# Substitutions in an antibody Fv modelled against a Rieske 2Fe-2S domain-containing protein

Target, a Rieske 2Fe-2S domain-containing protein from Cytophagales (residues written without a prefix): MEWIKIFESNDEIQTKLNQNTPFRMIIQGKSICIVMRQSVLYAFENKCPHNGETLSKGSINYLGEIVCPWHGYRFNVKTGRECAERCRDLETFPVKETEEGVFIAVTSHTL

Starting Fv (heavy chain H: and light chain L:, each numbered sequentially): VH: EVKLHQSGAELVNPGASVKISCKAPGYTLKSPYMEWVKQRPGHGLEWIGEINPGTGETNYNEKFKDKATFTADTSSNTAYMQLSSLTSDDSAVYYCAKDIFEYWGQGTTVTVSS VL: DIELTQSPSSMYASLGERVTITCKASQDIKNLINWFQQKPGKSPKTLIYHTKFLFDGVPSRFSGSGSGQDYSLIISSLEFEDMGIYYCLQGHDLPLTFGGGTKLELK

Predicted starting complex, target first:
């Protein structure tokens, strides 16, 4: 598991991210969606497992779900679970906030 | 079809408390939160708050923070709302709802008498 | 708190007529709006979530549109069973808030 720095500090988070607003990043060639919710960072794959739509174009509802703009599939940003289990979970990625910066572990495995 | 079932109507004295139940099906696969809503004639619908029965986490509308208390029993898939220190303003129909309000209970009428 | 203002507060319409009900939010709600129908003596029935997605079993004559602060519920061809009160709800920010309702009566 390799940790990659994505932000230099918590101050950078406050300038680049808004609460409940999806933010897209490319990390090691992967499109990753990052969401700050209740001041906690969540990261997940940016492609809807149902139809391939870009999830960072969607909205975060009051339940903490990213709503896919194509067919309205809802995925929990913490767990990646689709609300009715109609498709696979989103791949989620660990994020850690340290005094040296904010790091993500982007390791995917085909399972 | 998913149905939420609420406890029956209540006729209560001012100053008393009432506890409303809302039973969900045993296989709730969507959002963990149960929502609570108040409806009075002429005042529309008001969100009271929500509870996650699995964790006990609650979010209250500040307006109802000192009026309503949420609890849950995961073994029976039942959420509860207790209303305390009842006044005539608390006379209303109360609903539970789930999964971004896709499912609603049938409502519980609370009448506060003098 | 996010205010939702529905228009009109009440209306009459004929069978087969196209009906439009609007909901204006006091701020951008990012398309996070639901629409409900409530018939007399019944609990609300949710028709639409996230502006435009119909729940299962909702007739296709219902549709929704909008963005930002301005949203609409549309009934393409009114049927007698569509009588009732229609509400919007924003799911963007806590506390959740409802519109004041639109009473739809058949002529």
């Amino acid at each position: 598991m390799e940790w990659i720095k994505i932000f230099e500090s918590n101050d950078e988070i406050q300038t680049k991210l808004n609460q409940n607003t999806p933010f897209r990043m490319i990390i090691q060639g992967k499109s990753i969606c990052i969401v700050m919710r209740q001041s906690v960072l969540y990261a997940f794959e940016n492609k809807c497992p149902h139809n391939g739509e870009t999830l960072s174009k969607g909205s975060i509802n009051y339940l903490g779900e990213i709503v896919c703009p194509w067919h309205g599939y809802r995925f929990n940003v913490k767990t990646g679970r689709e609300c009715a289990e109609r498709c696979r979970d989103l791949e989620t990625f660990p994020v850690k906030e340290t005094e040296e910066g904010v790091f993500i572990a982007v390791t995917s495995h085909t399972l | 079809e998913v149905k939420l079932h609420q406890s029956g109507a209540e006729l209560v004295n001012p100053g008393a408390s009432v506890k409303i139940s809302c039973k969900a099906p045993g296989y709730t696969l969507k959002s963990p939160y149960m929502e609570w809503v108040k409806q009075r004639p002429g005042h529309g619908l008001e969100w009271i708050g929500e509870i996650n029965p699995g964790t006990g986490e609650t979010n209250y509308n500040e307006k109802f923070k000192d009026k309503a208390t949420f609890t849950a029993d995961t073994s029976s898939n039942t959420a509860y709302m207790q209303l305390s220190s009842l006044t005539s303003d608390d006379s209303a129909v109360y609903y539970c709802a789930k999964d971004i309000f896709e499912y609603w209970g049938q409502g519980t009428t609370v009448t506060v008498s003098s | 708190d996010i205010e939702l203002t529905q228009s009109p507060s009440s209306m009459y319409a004929s069978l087969g007529e196209r009906v439009t009900i609007t909901c204006k939010a006091s701020q951008d709600i990012k398309n996070l709006i639901n629409w409900f129908q409530q018939k007399p003596g019944k609990s609300p029935k949710t028709l639409i979530y996230h502006t435009k997605f119909l729940f299962d079993g909702v007739p296709s004559r219902f549709s929704g549109s909008g963005s930002g602060q301005d949203y609409s519920l549309i009934i393409s061809s009114l049927e007698f069973e569509d009588m009732g009160i229609y509400y919007c709800l924003q799911g963007h920010d806590l506390p959740l808030t409802f519109g004041g309702g639109t009473k739809l009566e058949l002529k």

All structures and effects on binding were computed, and none was measured.

## Round 1: H:S31→Q

H:S31, in CDR-H1, only grazed L63 and R74. With H:S31→Q, predicted binding was about equivalent to that of the starting baseline. The longer glutamine hydrogen-bonded to E65 and rested against C83, perhaps gaining no more than it cost to immobilize a flexible side chain. Serine was retained.

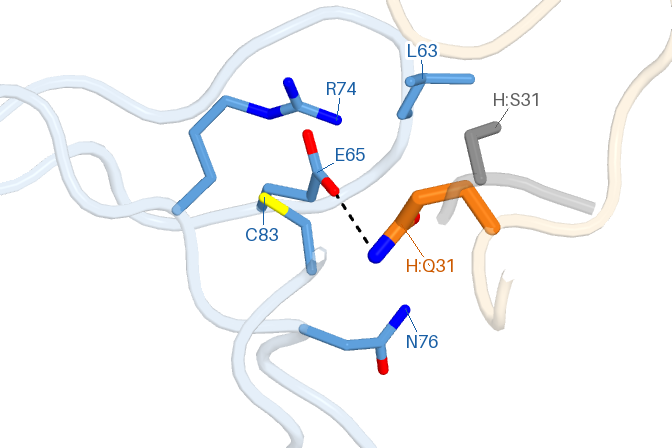
H:S31→Q with L63, E65, R74 and C83, showing the old side chain in gray, the new one in orange and target residues in blue. Here and below, any dashes link polar atoms that lie close in one sampled model; the text follows the consensus of the predictions, so the two can differ.

## Round 2: L:G91→L

L:G91, in CDR-L3, shared a backbone-to-backbone hydrogen bond with Y62. Taken on its own, L:G91→L appeared to favor binding in the model. Leucine kept that bond and added side-chain packing against Y62, probably covering tyrosine surface that glycine could not. The H:K30 backbone also gained a hydrogen bond to R74. This design became the baseline.

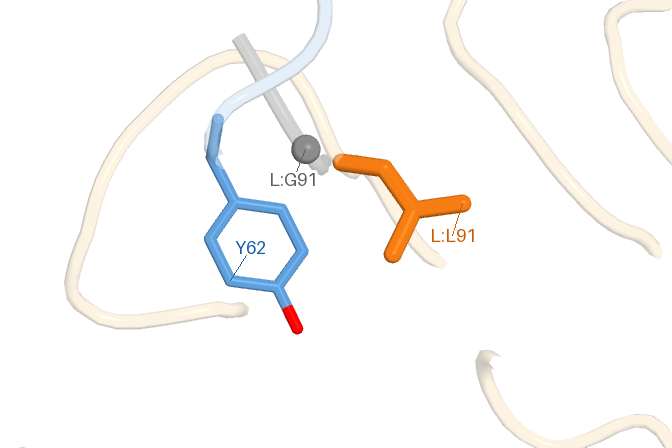
L:G91→L with Y62.

## Round 3: H:E50→N

H:E50, in CDR-H2, lay against Y62 and hydrogen-bonded to it. Predicted affinity improved after H:E50→N. Asparagine hardly reached Y62, but H:E35 gained packing against it, while the bond from H:K30 to R74 disappeared. Two glutamates beside one tyrosine may have carried a cost in repulsion and desolvation that the neutral amide relieved. The substitution was carried forward.

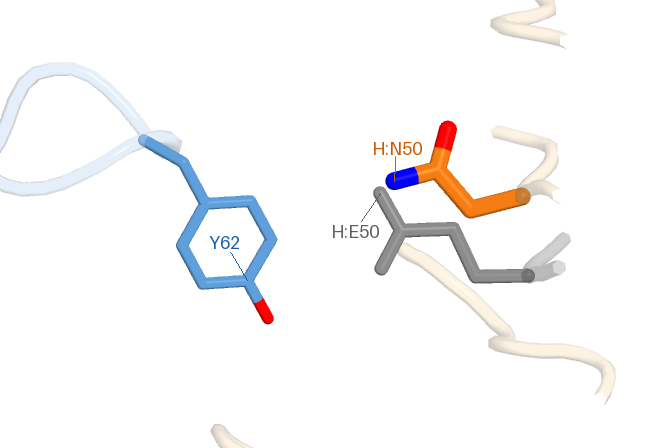
H:E50→N with Y62.

## Round 4: H:I100→L + L:K30→R + L:L32→Y + L:F53→L

H:I100, in CDR-H3, lay against R74. In CDR-L1, L:K30 made a backbone hydrogen bond to S59, and L:L32 contacted S59 and N61. L:F53, in CDR-L2, covered P69, W70, H71 and G72. The modelled interface after these substitutions was plausibly far less stable. No reliable binding geometry emerged, so the loss could not be traced to any one position. The baseline was unchanged.

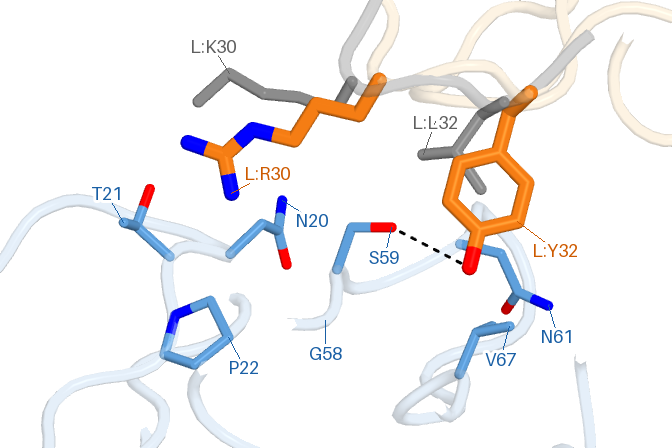
L:L32→Y and L:K30→R with target residues including S59, N61 and V67.

## Round 5: L:K52→N + L:F53→K + L:L91→G + L:L94→I

L:K52 brushed P69, L:F53 covered P69 through G72, and L:L91 and L:L94, both in CDR-L3, lay against Y62, with L:L91 also bonded to its backbone. Relative to the baseline, the combination was predicted to bind far worse.

L:N52 made no persistent contact, whereas L:K53 bonded to the P69 backbone and contacted W70 and H71. L:I94 still met Y62, but L:G91 kept only the backbone bond. Framework residue L:Y49 lost its hold on G72, and H:K30 approached the like-charged R86. Reversing round 2 probably contributed, although the other changes were not tested separately. The set was discarded.

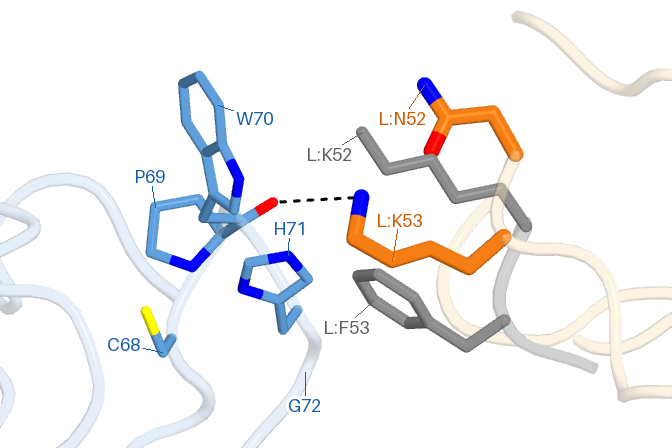
L:F53→K and L:K52→N with P69, W70, H71 and G72.

## Round 6: H:T28→G + H:S31→Q + H:D99→N + L:F53→I

In CDR-H1, H:T28 and H:S31 lightly touched R81 and L63, respectively. H:D99, in CDR-H3, had no consistent target contact, and L:F53 spanned P69 through G72. Taken together, the substitutions appeared to favor binding in the model.

H:N99 hydrogen-bonded to R74, H:Q31 settled against L63, and H:K30 gained contact with E85. H:G28 made no lasting contact, and the smaller L:I53 retained only H71. The bond to R74 was a possible source of the gain, but it was not isolated, and H:S31→Q alone had been neutral on an earlier baseline. All four substitutions entered the baseline.

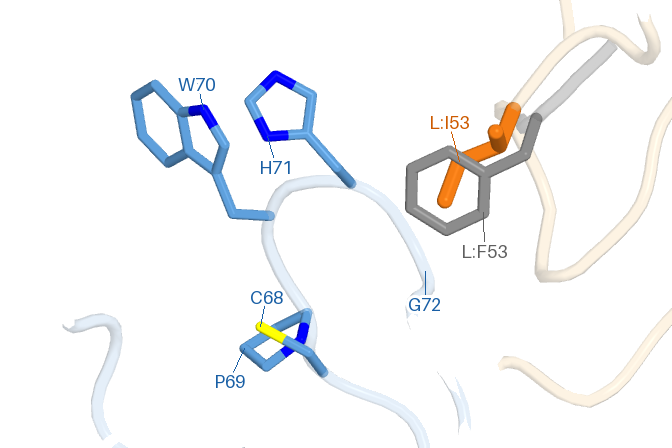
L:F53→I with P69, W70, H71 and G72.

## Round 7: H:N50→E

H:N50 made only marginal contact with Y62 and L63. Predicted affinity was reduced after H:N50→E. Glutamate regained its hydrogen bond and packing with Y62, but H:E35 lost packing there, H:Q31 left L63, and L:Y49 lost its bond to the G72 backbone. As in round 3, a second carboxylate beside Y62 seemed to cost more than its hydrogen bond returned. Asparagine was kept.

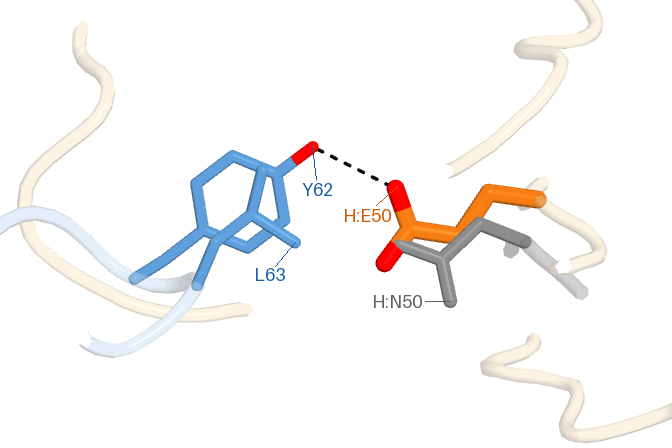
H:N50→E with Y62 and L63.

## Round 8: L:L91→I

L:L91 held Y62 through both side-chain packing and a backbone hydrogen bond. The modelled interface after L:L91→I was plausibly less stable. Isoleucine preserved both interactions, L:H92 added a backbone bond to Y62, and H:I100 gained contact with Y62 and L63, yet L:Y49 lost its bond to G72. Branching next to the backbone may have shifted how the target sat. Leucine stayed.

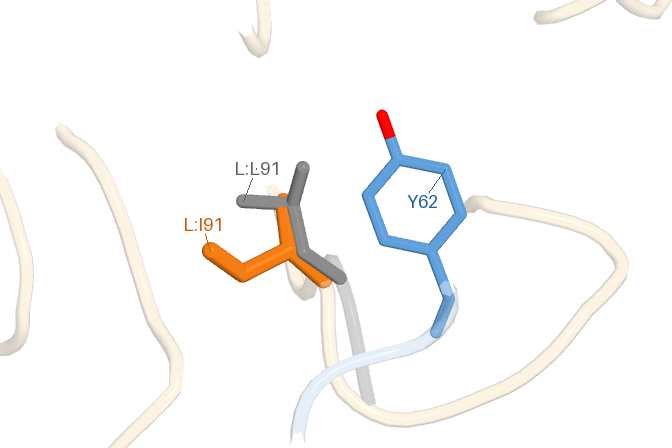
L:L91→I with Y62.

## Round 9: H:K30→L + H:N99→F + L:L94→Y + L:L96→I

H:K30 made a backbone hydrogen bond to R81 and contacted A84 and E85, while H:N99 bonded to R74. L:L94 and L:L96, in CDR-L3, both lay against Y62. Compared with the baseline, this variant was predicted to bind far worse.

H:L30 kept only A84, and H:F99, whose ring lacks the amide's hydrogen-bond acceptor, scarcely met R74. L:Y94 and L:I96 still contacted Y62, but L:Y49 came away from G72 and H:Q31 from L63. Lost polar contacts and altered shape around Y62 could both have contributed. None of the changes was adopted.

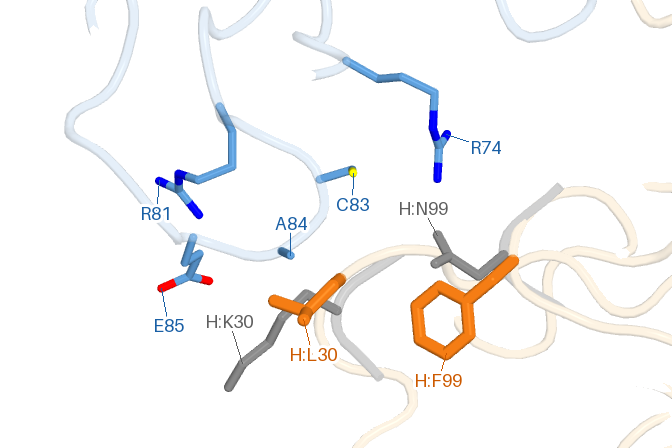
H:K30→L and H:N99→F with R74, R81, A84 and E85.

## Round 10: H:Y33→H

H:Y33, in CDR-H1, rested against L63. Taken on its own, H:Y33→H appeared to be binding-neutral in the model. Histidine maintained the contact, suggesting that a smaller ring covered the target leucine adequately and that the tyrosine hydroxyl added little. The baseline kept tyrosine.

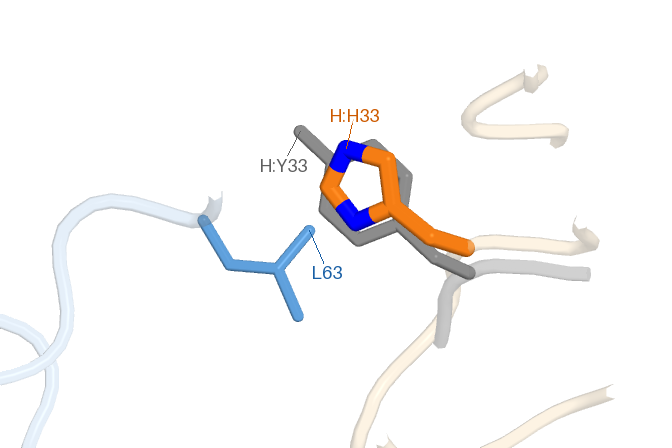
H:Y33→H with L63.

## Round 11: L:L96→F

L:L96 formed part of the hydrophobic surface around Y62. Predicted affinity was greatly reduced after L:L96→F. Phenylalanine still touched Y62, but L:L91 lost its backbone bond to that residue and L:L94 lost its packing. The larger ring probably displaced Y62 from its seat, and new contacts elsewhere, including a salt bridge from H:K30 to E85, did not compensate. The substitution was dropped.

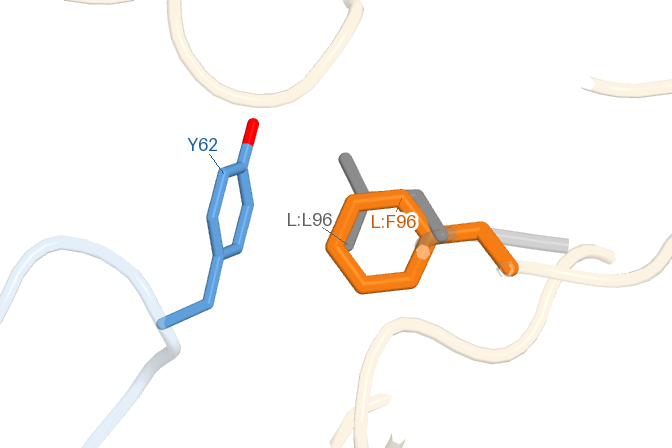
L:L96→F with Y62.

## Round 12: H:K30→T + H:F101→L + L:L32→F + L:K52→N

H:K30 engaged R81, A84 and E85, and L:L32 lay against S59 and N61. H:F101, in CDR-H3, only skimmed Y62, as L:K52 did P69. The resulting interface was plausibly far less stable in the model. The complex could not be placed with confidence, leaving no contacts to interpret. As in round 4, an aromatic had replaced L:L32, but again alongside other changes. The baseline stood.

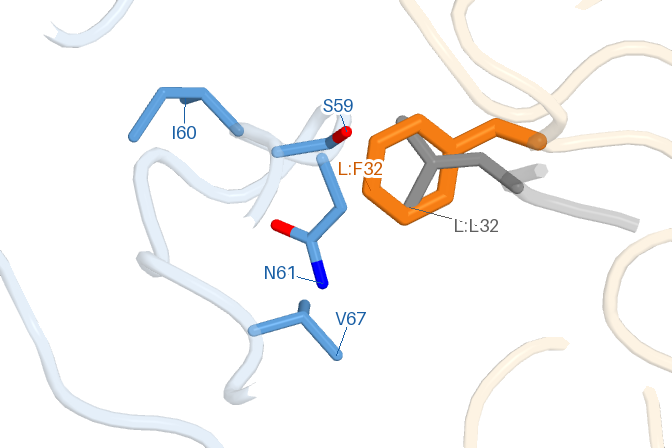
L:L32→F with S59, I60, N61 and V67.

## Round 13: L:L96→A

L:L96 contacted Y62 through its side chain. Against the baseline, L:L96→A was predicted to bind worse. Alanine made no sustained target contact, and both the H:Q31 contact with L63 and the L:Y49 bond to G72 were lost. Together with round 11, this suggested a space that alanine underfilled and phenylalanine overfilled. Leucine was retained.

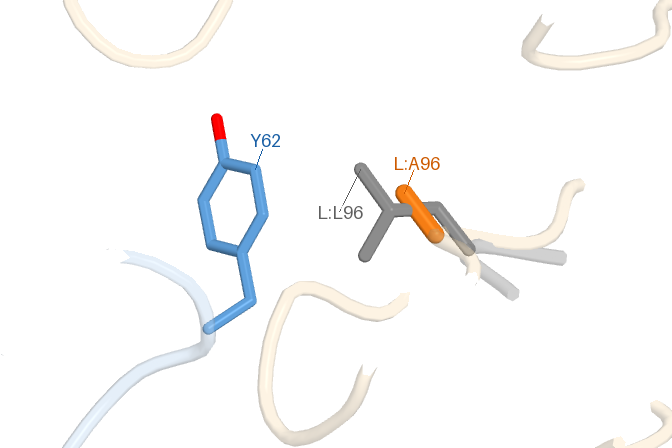
L:L96→A with Y62.

## Round 14: H:K30→I

H:K30 lay along A84 and E85, with a backbone hydrogen bond to R81. Taken on its own, H:K30→I appeared to leave predicted binding about the same. Isoleucine contacted C83, A84 and E85 without the bond to R81. Nonpolar contact seemed sufficient at this loop, with no clear need for a positive charge. Lysine remained in the baseline.

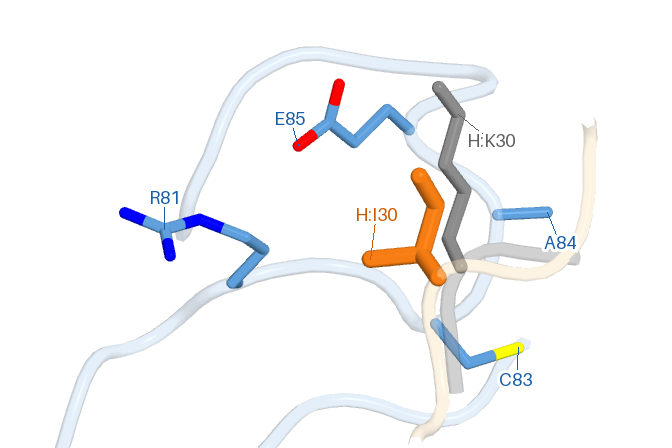
H:K30→I with R81, C83, A84 and E85.

## Round 15: L:L91→F

L:L91 lay against Y62 and bonded to its backbone. Predicted affinity fell after L:L91→F. Phenylalanine kept both interactions and also reached N61, and L:H92 and H:I100 gained contacts with Y62, while H:Q31 lost L63. The contacts did not readily explain the decline, but the results with glycine, isoleucine and phenylalanine suggested a preference for leucine's particular size and shape. The baseline was kept.

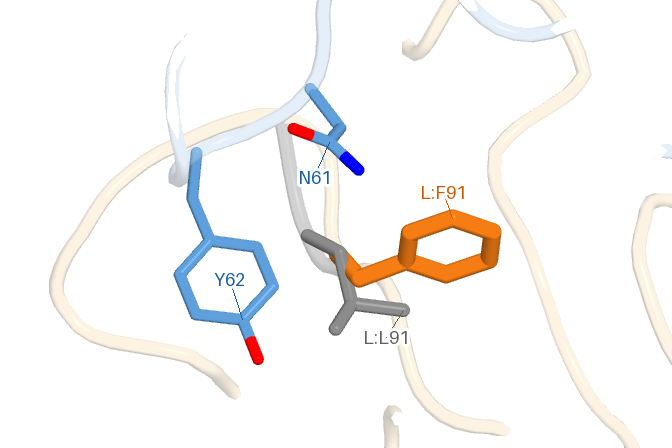
L:L91→F with N61 and Y62.

## Round 16: H:N99→D + H:I100→A + L:L32→F + L:L94→V

H:N99 bonded to R74, and H:I100 lay against the same arginine. L:L32 contacted S59 and N61, and L:L94 contacted Y62. After these substitutions, the modelled interface was plausibly much less stable. No dependable arrangement of the complex was obtained. Both CDR-H3 partners of R74 had changed and L:L32 had again become aromatic, so responsibility could not be assigned. The set was not carried forward.

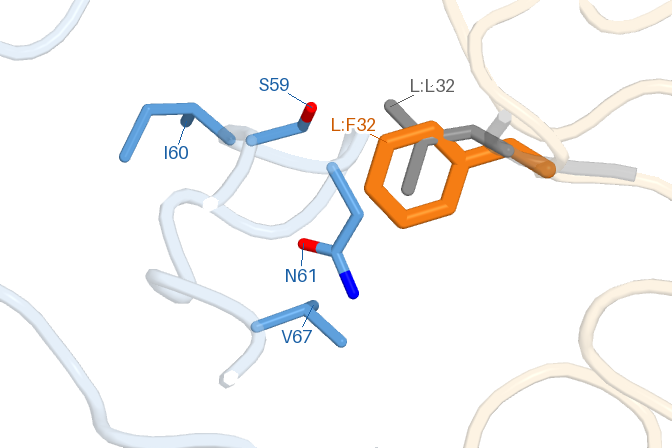
L:L32→F with S59, I60, N61 and V67.

## Round 17: L:L94→V

L:L94 sat against Y62. With L:L94→V, predicted binding was roughly equivalent to the baseline. Valine still reached Y62, although H:Q31 lost contact with L63. This position seemed to accept a somewhat shorter aliphatic side chain, which made it an unlikely sole cause of the loss in round 16. Leucine was left in place.

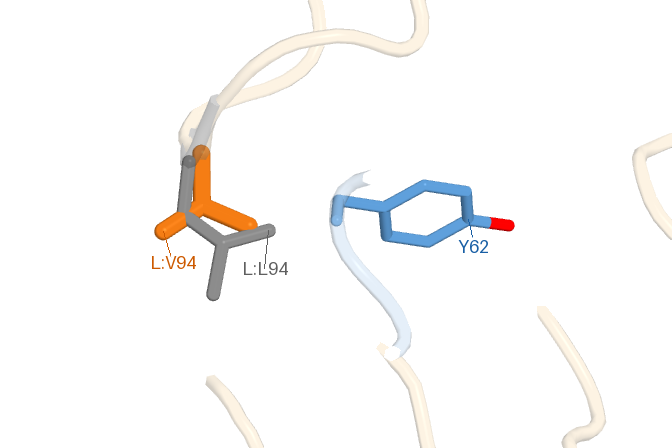
L:L94→V with Y62.

## Round 18: H:I100→G

H:I100 rested against R74. Taken on its own, H:I100→G appeared to disfavor binding in the model. Glycine made only glancing contact with Y62 and R74, and L:Y49 lost its bond to G72. Removing the side chain probably left the arginine less well supported and may have loosened CDR-H3. Isoleucine was retained.

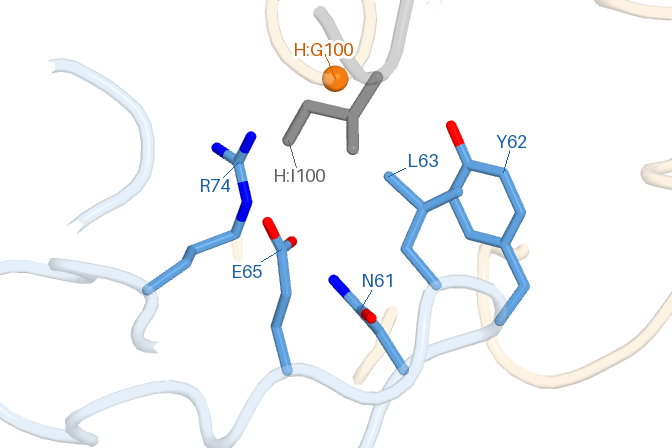
H:I100→G with Y62, L63, E65 and R74.

## Final design and preferences of the target

The best design was the baseline established in round 6, carrying H:T28→G + H:S31→Q + H:E50→N + H:D99→N + L:F53→I + L:G91→L. It was predicted to bind far better than the starting Fv, and its interface was modelled with confidence.

Final sequence: VH: EVKLHQSGAELVNPGASVKISCKAPGYGLKQPYMEWVKQRPGHGLEWIGNINPGTGETNYNEKFKDKATFTADTSSNTAYMQLSSLTSDDSAVYYCAKNIFEYWGQGTTVTVSS VL: DIELTQSPSSMYASLGERVTITCKASQDIKNLINWFQQKPGKSPKTLIYHTKILFDGVPSRFSGSGSGQDYSLIISSLEFEDMGIYYCLQLHDLPLTFGGGTKLELK

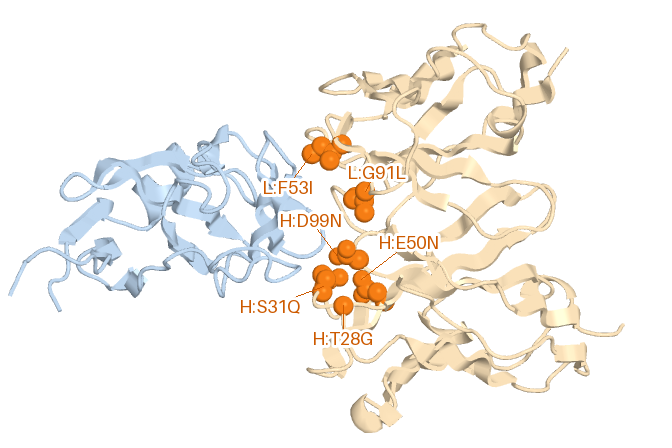
The whole final complex, with the target in pale blue, the binder in pale orange and side chains that differ from the start as orange spheres.

The predictions favored a closely fitted, largely aliphatic site for the target's loop residue Y62. Leucine was the best residue tried at both L:91 and L:96, while L:94 accepted leucine or valine. Polar anchoring came from the L:91 backbone and H:E35, with neutral asparagine preferred to a second glutamate at H:50.

Around this center, the favored design met R74 with an amide at H:99, never tested alone, and a hydrophobic side chain at H:100. L63 was covered by H:Q31 and by a ring at H:33, either tyrosine or histidine, and the loop bearing A84 and E85 accepted lysine or isoleucine at H:30. On the light chain, L:K30 and L:L32 met the strand at S59 and N61, L:H50 met V67, and L:I53 met H71. L:Y49 bonded to the backbone of H71 and G72, and loss of its G72 bond accompanied many of the predicted declines.

The predictions argued against phenylalanine at L:91 or L:96, isoleucine at L:91, and removal of side-chain bulk at L:91, L:96 or H:100. Aromatics at L:32 remained suspect, since every combination containing one lost a reliable binding geometry, but their effect was never isolated. Overall, the models favored a good fit around Y62 over the simple addition of contacts.